Substitutions in a minibinder against bacterial phosphoenolpyruvate synthase

This site on bacterial phosphoenolpyruvate synthase sets nonpolar side chains beside charged and polar ones, on a surface built mainly from strands and loops. A binder must cover the hydrophobic parts without stripping water from charged groups and leaving them unpaired. All structures and binding outcomes described here come from computation rather than measurement.

Target sequence: MVQSEVSGICFTVHPVTKDYDQMIIEAGFGLGEAIVSGQITPDTYVIHKKKLTLLEVNVSEQSLAIVRGAKGTVHKKLNTKVGSKQKLNGKQIMELANLCLKIESHYRHPQDIEWTFSRKKFYITQSRPITTL

Starting design, a helical minibinder of 64 residues: PSAEQAFFMRQLRRVRPPFERFARREGLDADEFFREGRLSERNKRAFVRYLRRHYPADARRFGI

Predicted starting complex, target first:
Amino acid sequence: MVQSEVSGICFTVHPVTKDYDQMIIEAGFGLGEAIVSGQITPDTYVIHKKKLTLLEVNVSEQSLAIVRGAKGTVHKKLNTKVGSKQKLNGKQIMELANLCLKIESHYRHPQDIEWTFSRKKFYITQSRPITTL
Amino acid sequence: PSAEQAFFMRQLRRVRPPFERFARREGLDADEFFREGRLSERNKRAFVRYLRRHYPADARRFGI
Repeated sequence: MVQSEVSGICFTVHPVTKDYDQMIIEAGFGLGEAIVSGQITPDTYVIHKKKLTLLEVNVSEQSLAIVRGAKGTVHKKLNTKVGSKQKLNGKQIMELANLCLKIESHYRHPQDIEWTFSRKKFYITQSRPITTL
Repeated sequence: PSAEQAFFMRQLRRVRPPFERFARREGLDADEFFREGRLSERNKRAFVRYLRRHYPADARRFGI
């Protein structure tokens, strides 16, 4: 398994308002467990699903990342210049959005998708239905 | 914690004063919620309606 450079979650429906026309992508440097555990605040990207346009980009500063070490995971401190950068560029965001739309279409139900980005490729690590609708 | 719950908590922190007012109105302990609890899906929807009705600028900040 290669080191995750950027990881995150995609909700193919807005997870609070349940707006089916919106997709939410959360992205952070390192492993996605830091996002789910609340140890970091990820970037948030909002996509209009039918127009396939980027509606909003919220970049967040990240002062640490959880990364793979020799014997498991370790916390890595990030300086402000690195941690304040946008985690995915617009092309990458839209590439991921398209991939996640295909996954939603395949399952015919809104999905909660865990993903990682490494060596110029996206990998889907888990997909499960959103059941809180 | 689920990814959905983590996302909700992050958005909620952006509109904490309106949420605290909502919580008092509903008989919820806002401080205990931020420390320990989960908000039911019914209460999440009620808060969204409350925010849109009474705090439209904060609703935009919350992402709705």

Each mutant is made from, and compared with, the reference, meaning the best design up to that point. Substitutions are always in the binder.

1. Phe7→Trp/Arg10→Val, both in helix 1, greatly reduces predicted binding. In the starting design, Phe7 lies against target Phe11, His14, Pro15, Val16, Ile24 and Glu26. Binder Arg10 forms a salt bridge with target Glu26, hydrogen-bonds to the Ile35 backbone and touches Thr41 and Pro42. The mutant cannot be placed reliably on the target. The larger ring, the lost charge or both could be responsible.

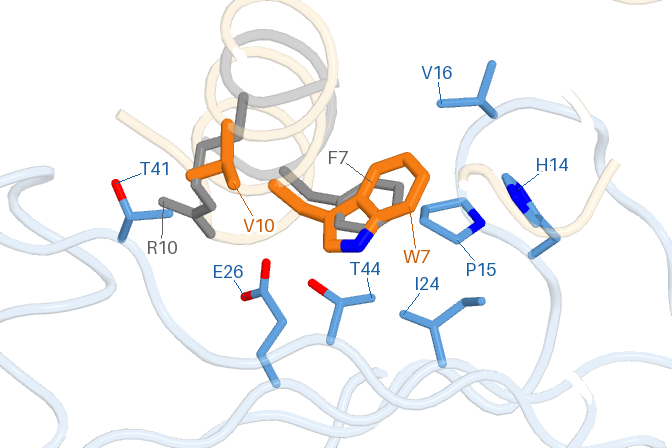
Phe7→Trp/Arg10→Val near target Pro15, Val16, Ile24 and Glu26, with old side chains in gray, new ones in orange and target residues in blue. Here and below, any dashes link polar atoms that lie close in one sampled model; some don't hold up in repeat predictions, and the text doesn't count them.

2. Glu4→Tyr, in helix 1, is predicted to impair binding. The glutamate touches target Phe11 and hydrogen-bonds to Thr132, although it lies near the negative charge of Asp112. Tyrosine rests only against target Pro15. Any relief from charge repulsion apparently fails to make up for the lost contacts.

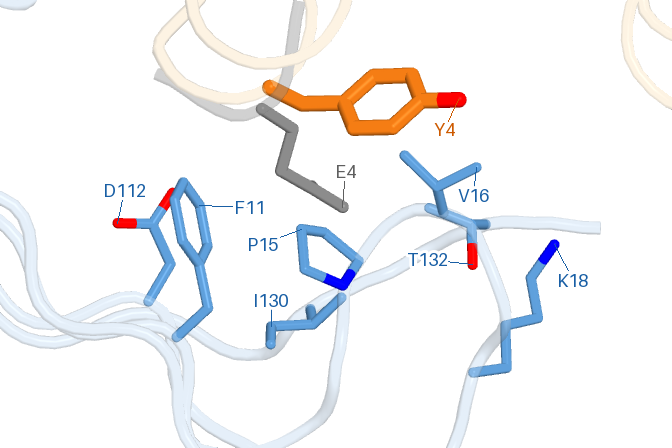
Glu4→Tyr with target Phe11, Pro15, Asp112 and Thr132.

3. With Phe7→Ile/Arg14→Pro, predicted affinity decreases sharply. No dependable bound arrangement emerges. Isoleucine replaces the flat ring at position 7 with a branched side chain. Binder Arg14 only grazes target Asn58, but proline there could distort helix 1, so the loss cannot be assigned to either substitution alone.

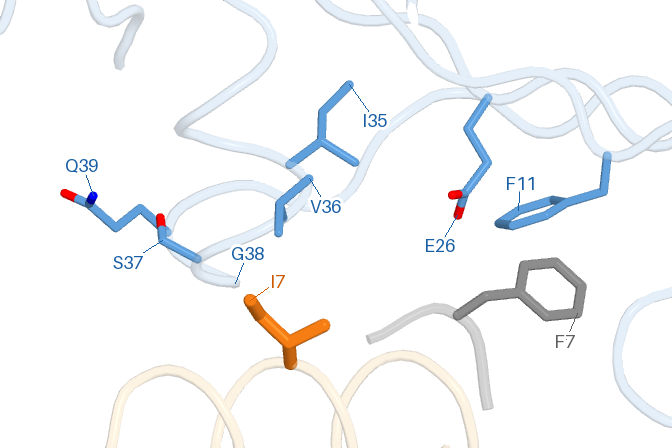
Phe7→Ile, with the mutant laid onto the earlier design's pose, near target Phe11, Glu26, Ile35 and Val36.

4. Phe7→Leu/Arg45→Gln strongly reduces predicted binding. The position of the mutant on the target is uncertain. Binder Arg45, in helix 4, has no persistent target contact, which makes loss of the Phe7 ring the likelier cause, though the pair does not isolate it.

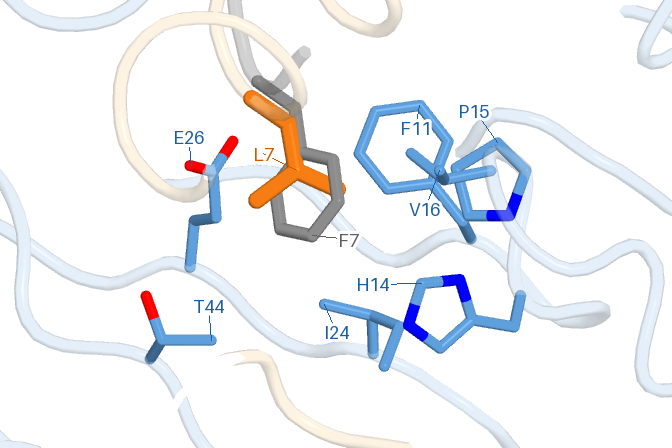
Phe7→Leu with target Phe11, Pro15, Val16 and Ile24.

5. Phe7→Met is predicted to impair binding severely. This substitution alone leaves the binder without a well-defined placement. Methionine is hydrophobic and similar in bulk to phenylalanine, so the patch around target Phe11 and Pro15 seems to need the shape of a rigid ring as well as nonpolar surface.

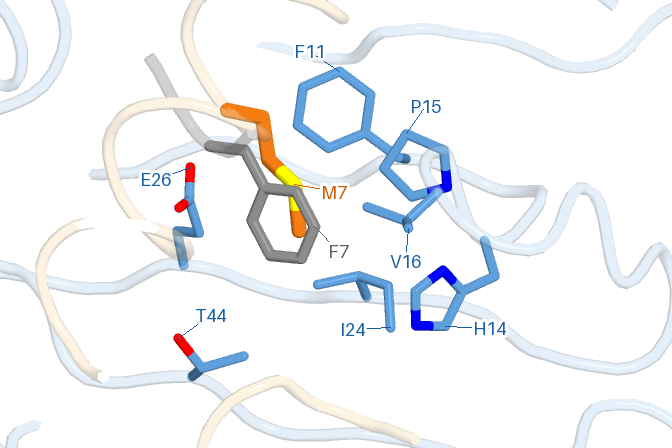
Phe7→Met beside target Phe11, His14, Pro15 and Ile24.

6. For Phe7→Ser, predicted affinity decreases steeply. There is no reliable complex to inspect, but a small polar side chain would presumably leave the same hydrophobic patch uncovered. The starting design remains the reference.

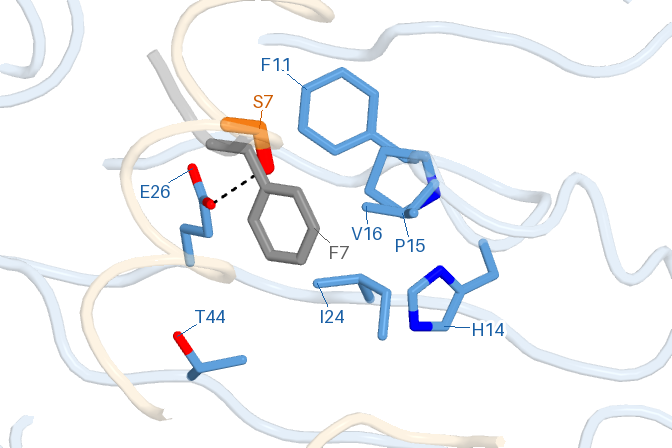
Phe7→Ser near target Phe11, Val16, Ile24 and Glu26.

7. Ile64→Trp, in the loop at the binder's C terminus, improves predicted binding. Isoleucine touches only target Thr17, whereas tryptophan lies across both Val16 and Thr17. The broad indole probably buries more of this target loop's nonpolar surface. Trp64 is carried forward in the new reference.

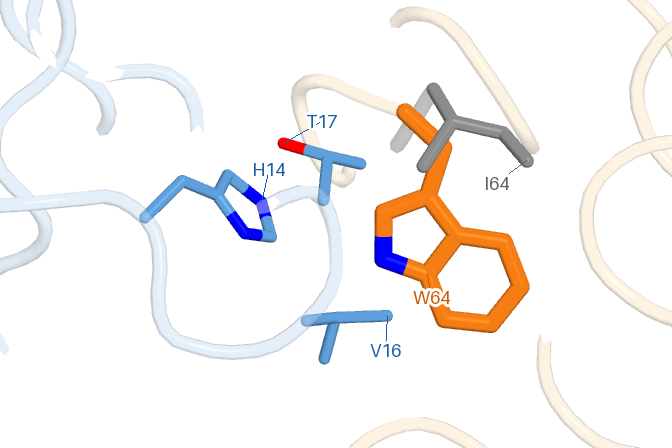
Ile64→Trp with target His14, Val16 and Thr17.

8. Predicted binding is reduced by Arg61→Thr, in helix 5. Both residues rest against target Asn58 and hydrogen-bond to it through their backbone, so the contacts do not explain the difference. Arg61 stays.

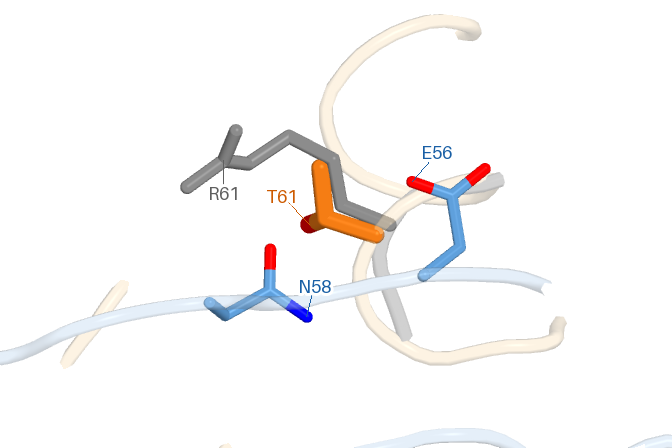
Arg61→Thr beside target Glu56 and Asn58.

9. With Ala3→Arg/Phe33→Val, predicted affinity increases. Ala3, in helix 1, touches target Phe11. Arginine instead lies against target Ile9 and Glu114 and forms salt bridges with Asp112 and Glu114, while approaching the like charge of Arg128. Elsewhere, binder Gln11 gains a hydrogen bond to target Thr44, and binder Arg61 loses its packing against target Asn58. Position 33, in helix 3, makes no lasting target contact with either side chain. Pairing with the acidic residues is therefore the more plausible source of the gain, although it is not tested alone. Both substitutions enter the reference.

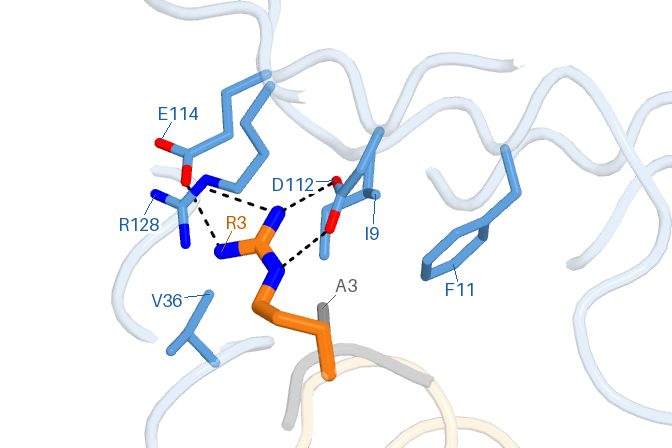
Ala3→Arg among target Ile9, Phe11, Asp112, Glu114 and Arg128.

10. Arg10→Val is predicted to impair binding. Valine keeps the contact with target Pro42 but gives up Ile35 and the salt bridge to Glu26. Hydrogen bonds from binder Gln11, Arg61 and Phe62 also disappear, while binder Arg3 picks up contacts with target Phe11, Val36 and Gln126. Depriving Glu26 of its partner is a likely cost.

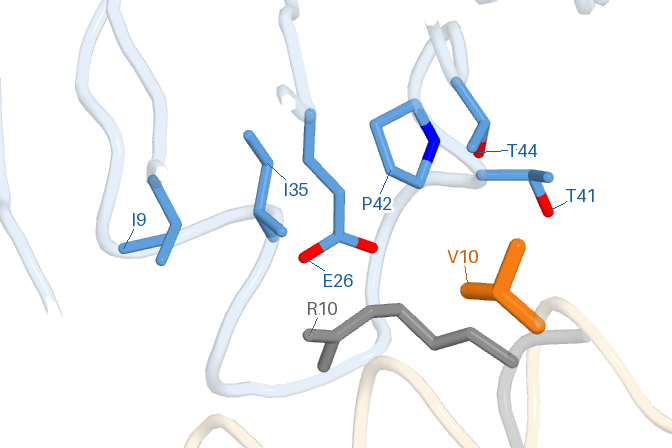
Arg10→Val with target Glu26, Ile35, Thr41 and Pro42.

11. Phe62→Tyr, in helix 5, reduces predicted binding. The backbone hydrogen bond to target His14 persists, and tyrosine adds contact with Asn58. Binder Arg10 gains a hydrogen bond to the backbone of target Ile35, while binder Gln11 loses its bond to target Thr44. These mixed changes offer no clear cause.

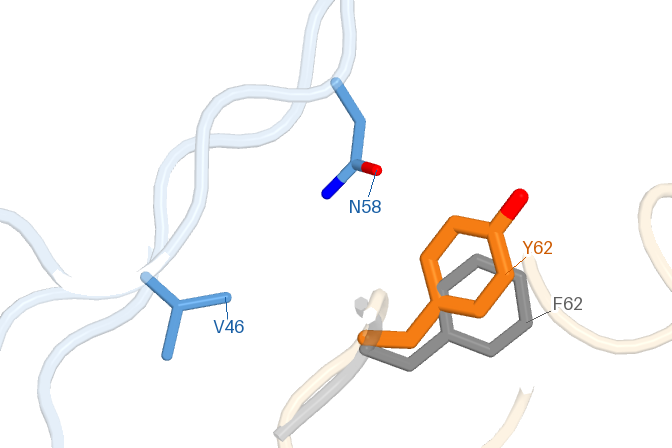
Phe62→Tyr near target Val46 and Asn58.

12. Predicted affinity decreases with Glu4→Trp. In this reference, Glu4 touches target Pro15 and Ile130 and remains near Asp112. Tryptophan keeps Pro15 and Ile130, adds target His14, Lys18 and Leu133, and hydrogen-bonds to the Pro15 backbone. However, binder Gln11 and Arg61 lose hydrogen bonds to target Thr44 and Asn58, respectively. The bulky ring may gain local contact at the expense of the fit elsewhere.

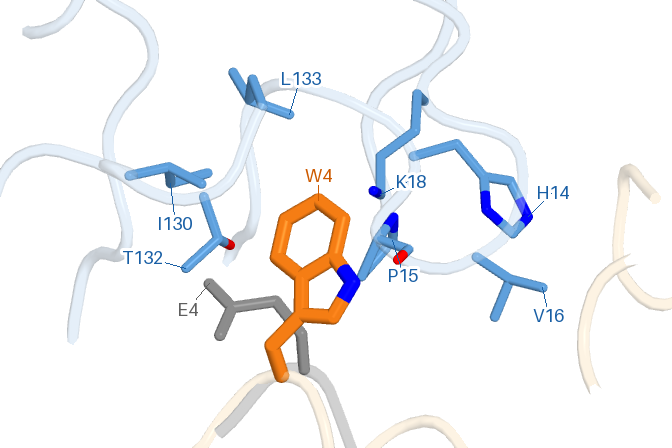
Glu4→Trp with target His14, Pro15, Lys18, Ile130 and Leu133.

13. Arg3→Phe/Arg61→Lys greatly reduces predicted binding. Phe3 sits against target Phe11, Asp112, Glu114 and Arg128, placing a nonpolar ring over charged groups where arginine forms salt bridges. Binder Lys61 touches target Asn58 and keeps the backbone hydrogen bond, but lacks arginine's additional bond to that residue. The unpaired carboxylates probably matter, though both substitutions may contribute.

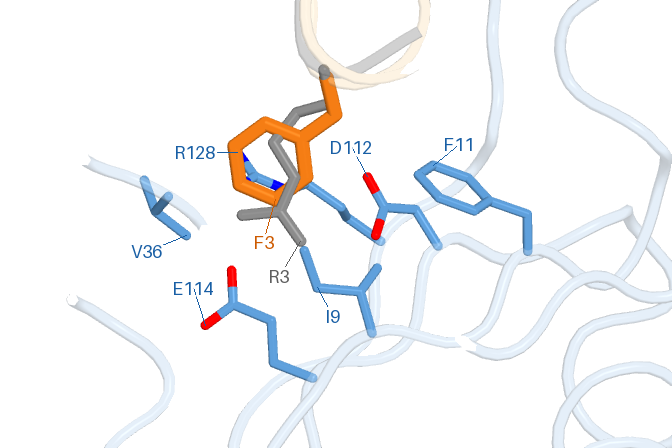
Arg3→Phe among target Phe11, Asp112, Glu114 and Arg128.

14. Phe7→Arg is predicted to impair binding heavily. Arginine still reaches target Phe11, Pro15, Ile24 and Glu26, but loses Val16 and forms no salt bridge with Glu26. Binder Arg10 also loses contact with target Ile35. The likely penalty is an unpaired charge in mostly nonpolar surroundings, together with loss of the ring.

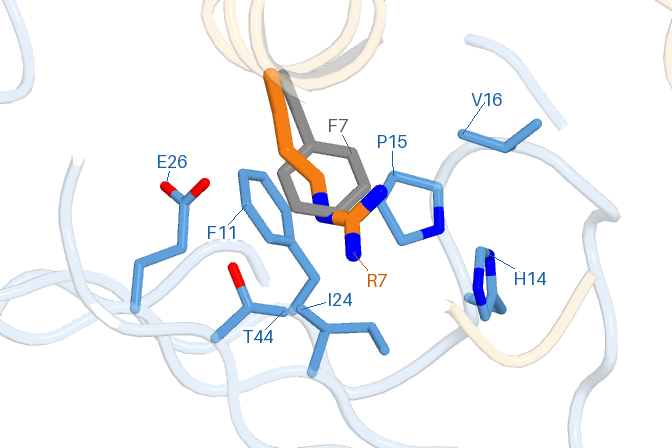
Phe7→Arg with target Phe11, Pro15, Val16, Ile24 and Glu26.

15. For Gly63→Thr, in the C-terminal loop, predicted affinity decreases sharply. Glycine only brushes target His14, Thr17, Gln22 and Val46. Threonine hydrogen-bonds to His14, and binder Glu4 and Arg14 gain contacts. However, binder Arg61 loses its hydrogen bonds to target Asn58, and binder Arg3 its packing against target Glu114. Glycine's small size or backbone freedom may let this loop settle in a way that threonine cannot.

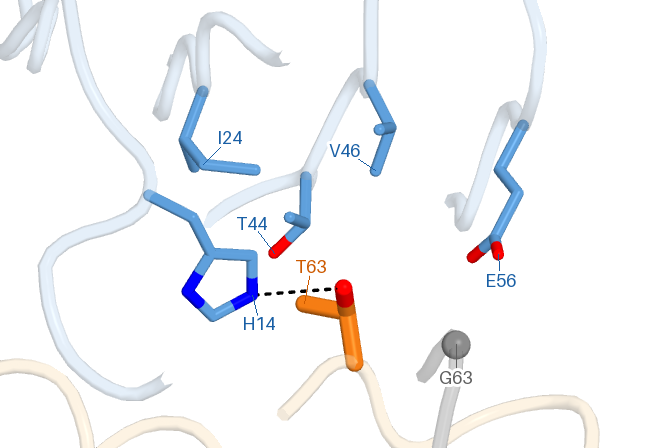
Gly63→Thr, with the old binder laid onto the new pose, near target His14, Ile24, Thr44 and Val46.

16. Predicted binding is strongly reduced by Arg3→Thr/Arg10→Tyr. Thr3 touches target Ile9 and Phe11 and hydrogen-bonds to Asp112, while binder Tyr10 touches only target Thr41. The salt bridges to target Asp112, Glu114 and Glu26 are all gone. Neutral hydroxyl groups appear to be poor replacements for these charges, although the share of each position is unknown.

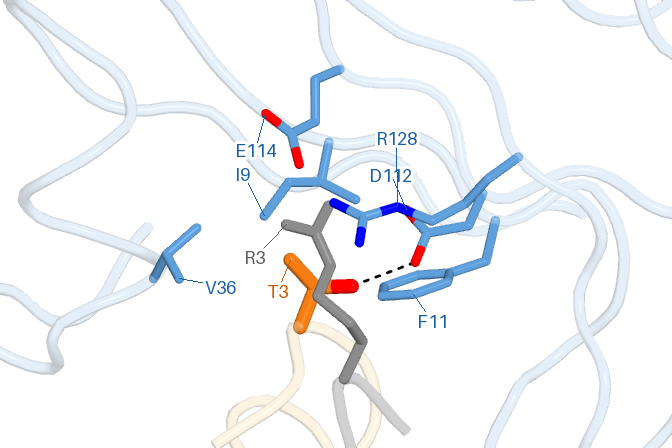
Arg3→Thr beside target Ile9, Phe11, Asp112 and Glu114.

17. Phe62→Leu is predicted to improve binding. The backbone hydrogen bond to target His14 is retained. Binder Arg14 now rests against target Asn58 and hydrogen-bonds to its backbone, while binder Gln11 loses its bond to target Thr44. Leucine adds no target contact itself, so the benefit may be indirect, with a smaller side chain letting the binder sit differently. This mutant becomes the reference.

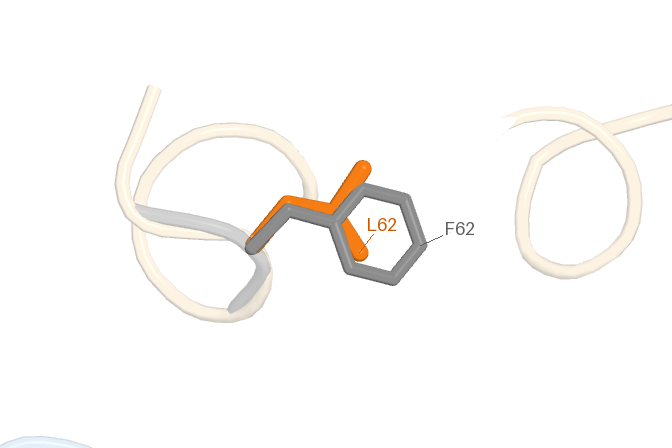
Phe62→Leu, with no target residue near enough to be drawn.

18. With Phe8→Tyr, in helix 1, predicted binding is essentially unchanged. Either ring lies against target Val16, and the added hydroxyl finds no partner on the target. The reference keeps Phe8.

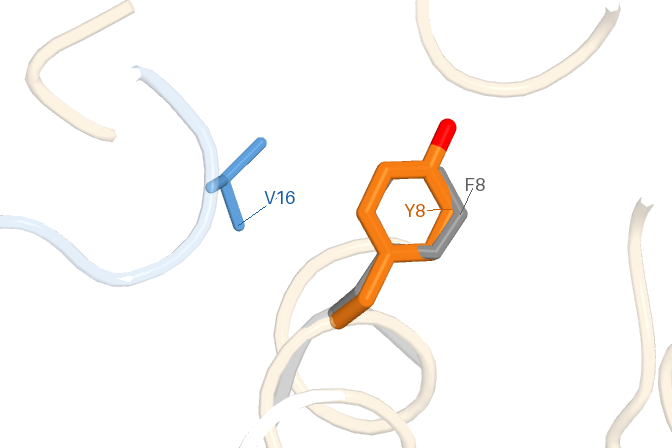
Phe8→Tyr beside target Val16.

The best design overall is mutant 17, which carries Ala3→Arg/Phe33→Val/Phe62→Leu/Ile64→Trp. Its predicted binding is greatly improved over the starting design, and its interface is modelled with confidence.

Final sequence: PSREQAFFMRQLRRVRPPFERFARREGLDADEVFREGRLSERNKRAFVRYLRRHYPADARRLGW

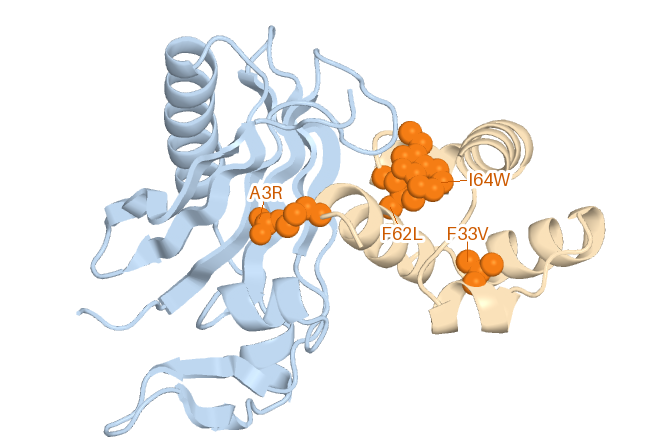
The final complex, with the target in pale blue, the binder in pale orange and the side chains that differ from the starting design as orange spheres.

The predictions favor a binder whose helix 1 presents a phenyl ring flanked by arginines. Phe7 covers the patch formed by target Phe11, Pro15, Val16 and Ile24, and every mutant that replaces it has much weaker predicted binding. Binder Arg10 pairs with target Glu26, and binder Arg3 with target Asp112 and Glu114, although the evidence for position 3 comes only from double mutants. Position 8 accepts phenylalanine or tyrosine against target Val16, while position 4 does better with glutamate than with tyrosine or tryptophan.

At the binder's C-terminal end, the predictions favor Arg61 beside target Asn58, leucine over phenylalanine or tyrosine at position 62, glycine over threonine at 63, and a broad tryptophan at 64 against target Val16 and Thr17. They argue against replacing the Phe7 ring, removing the partners of the target's acidic residues, or adding bulk at positions 4 and 63, even when the larger side chain makes new local contacts.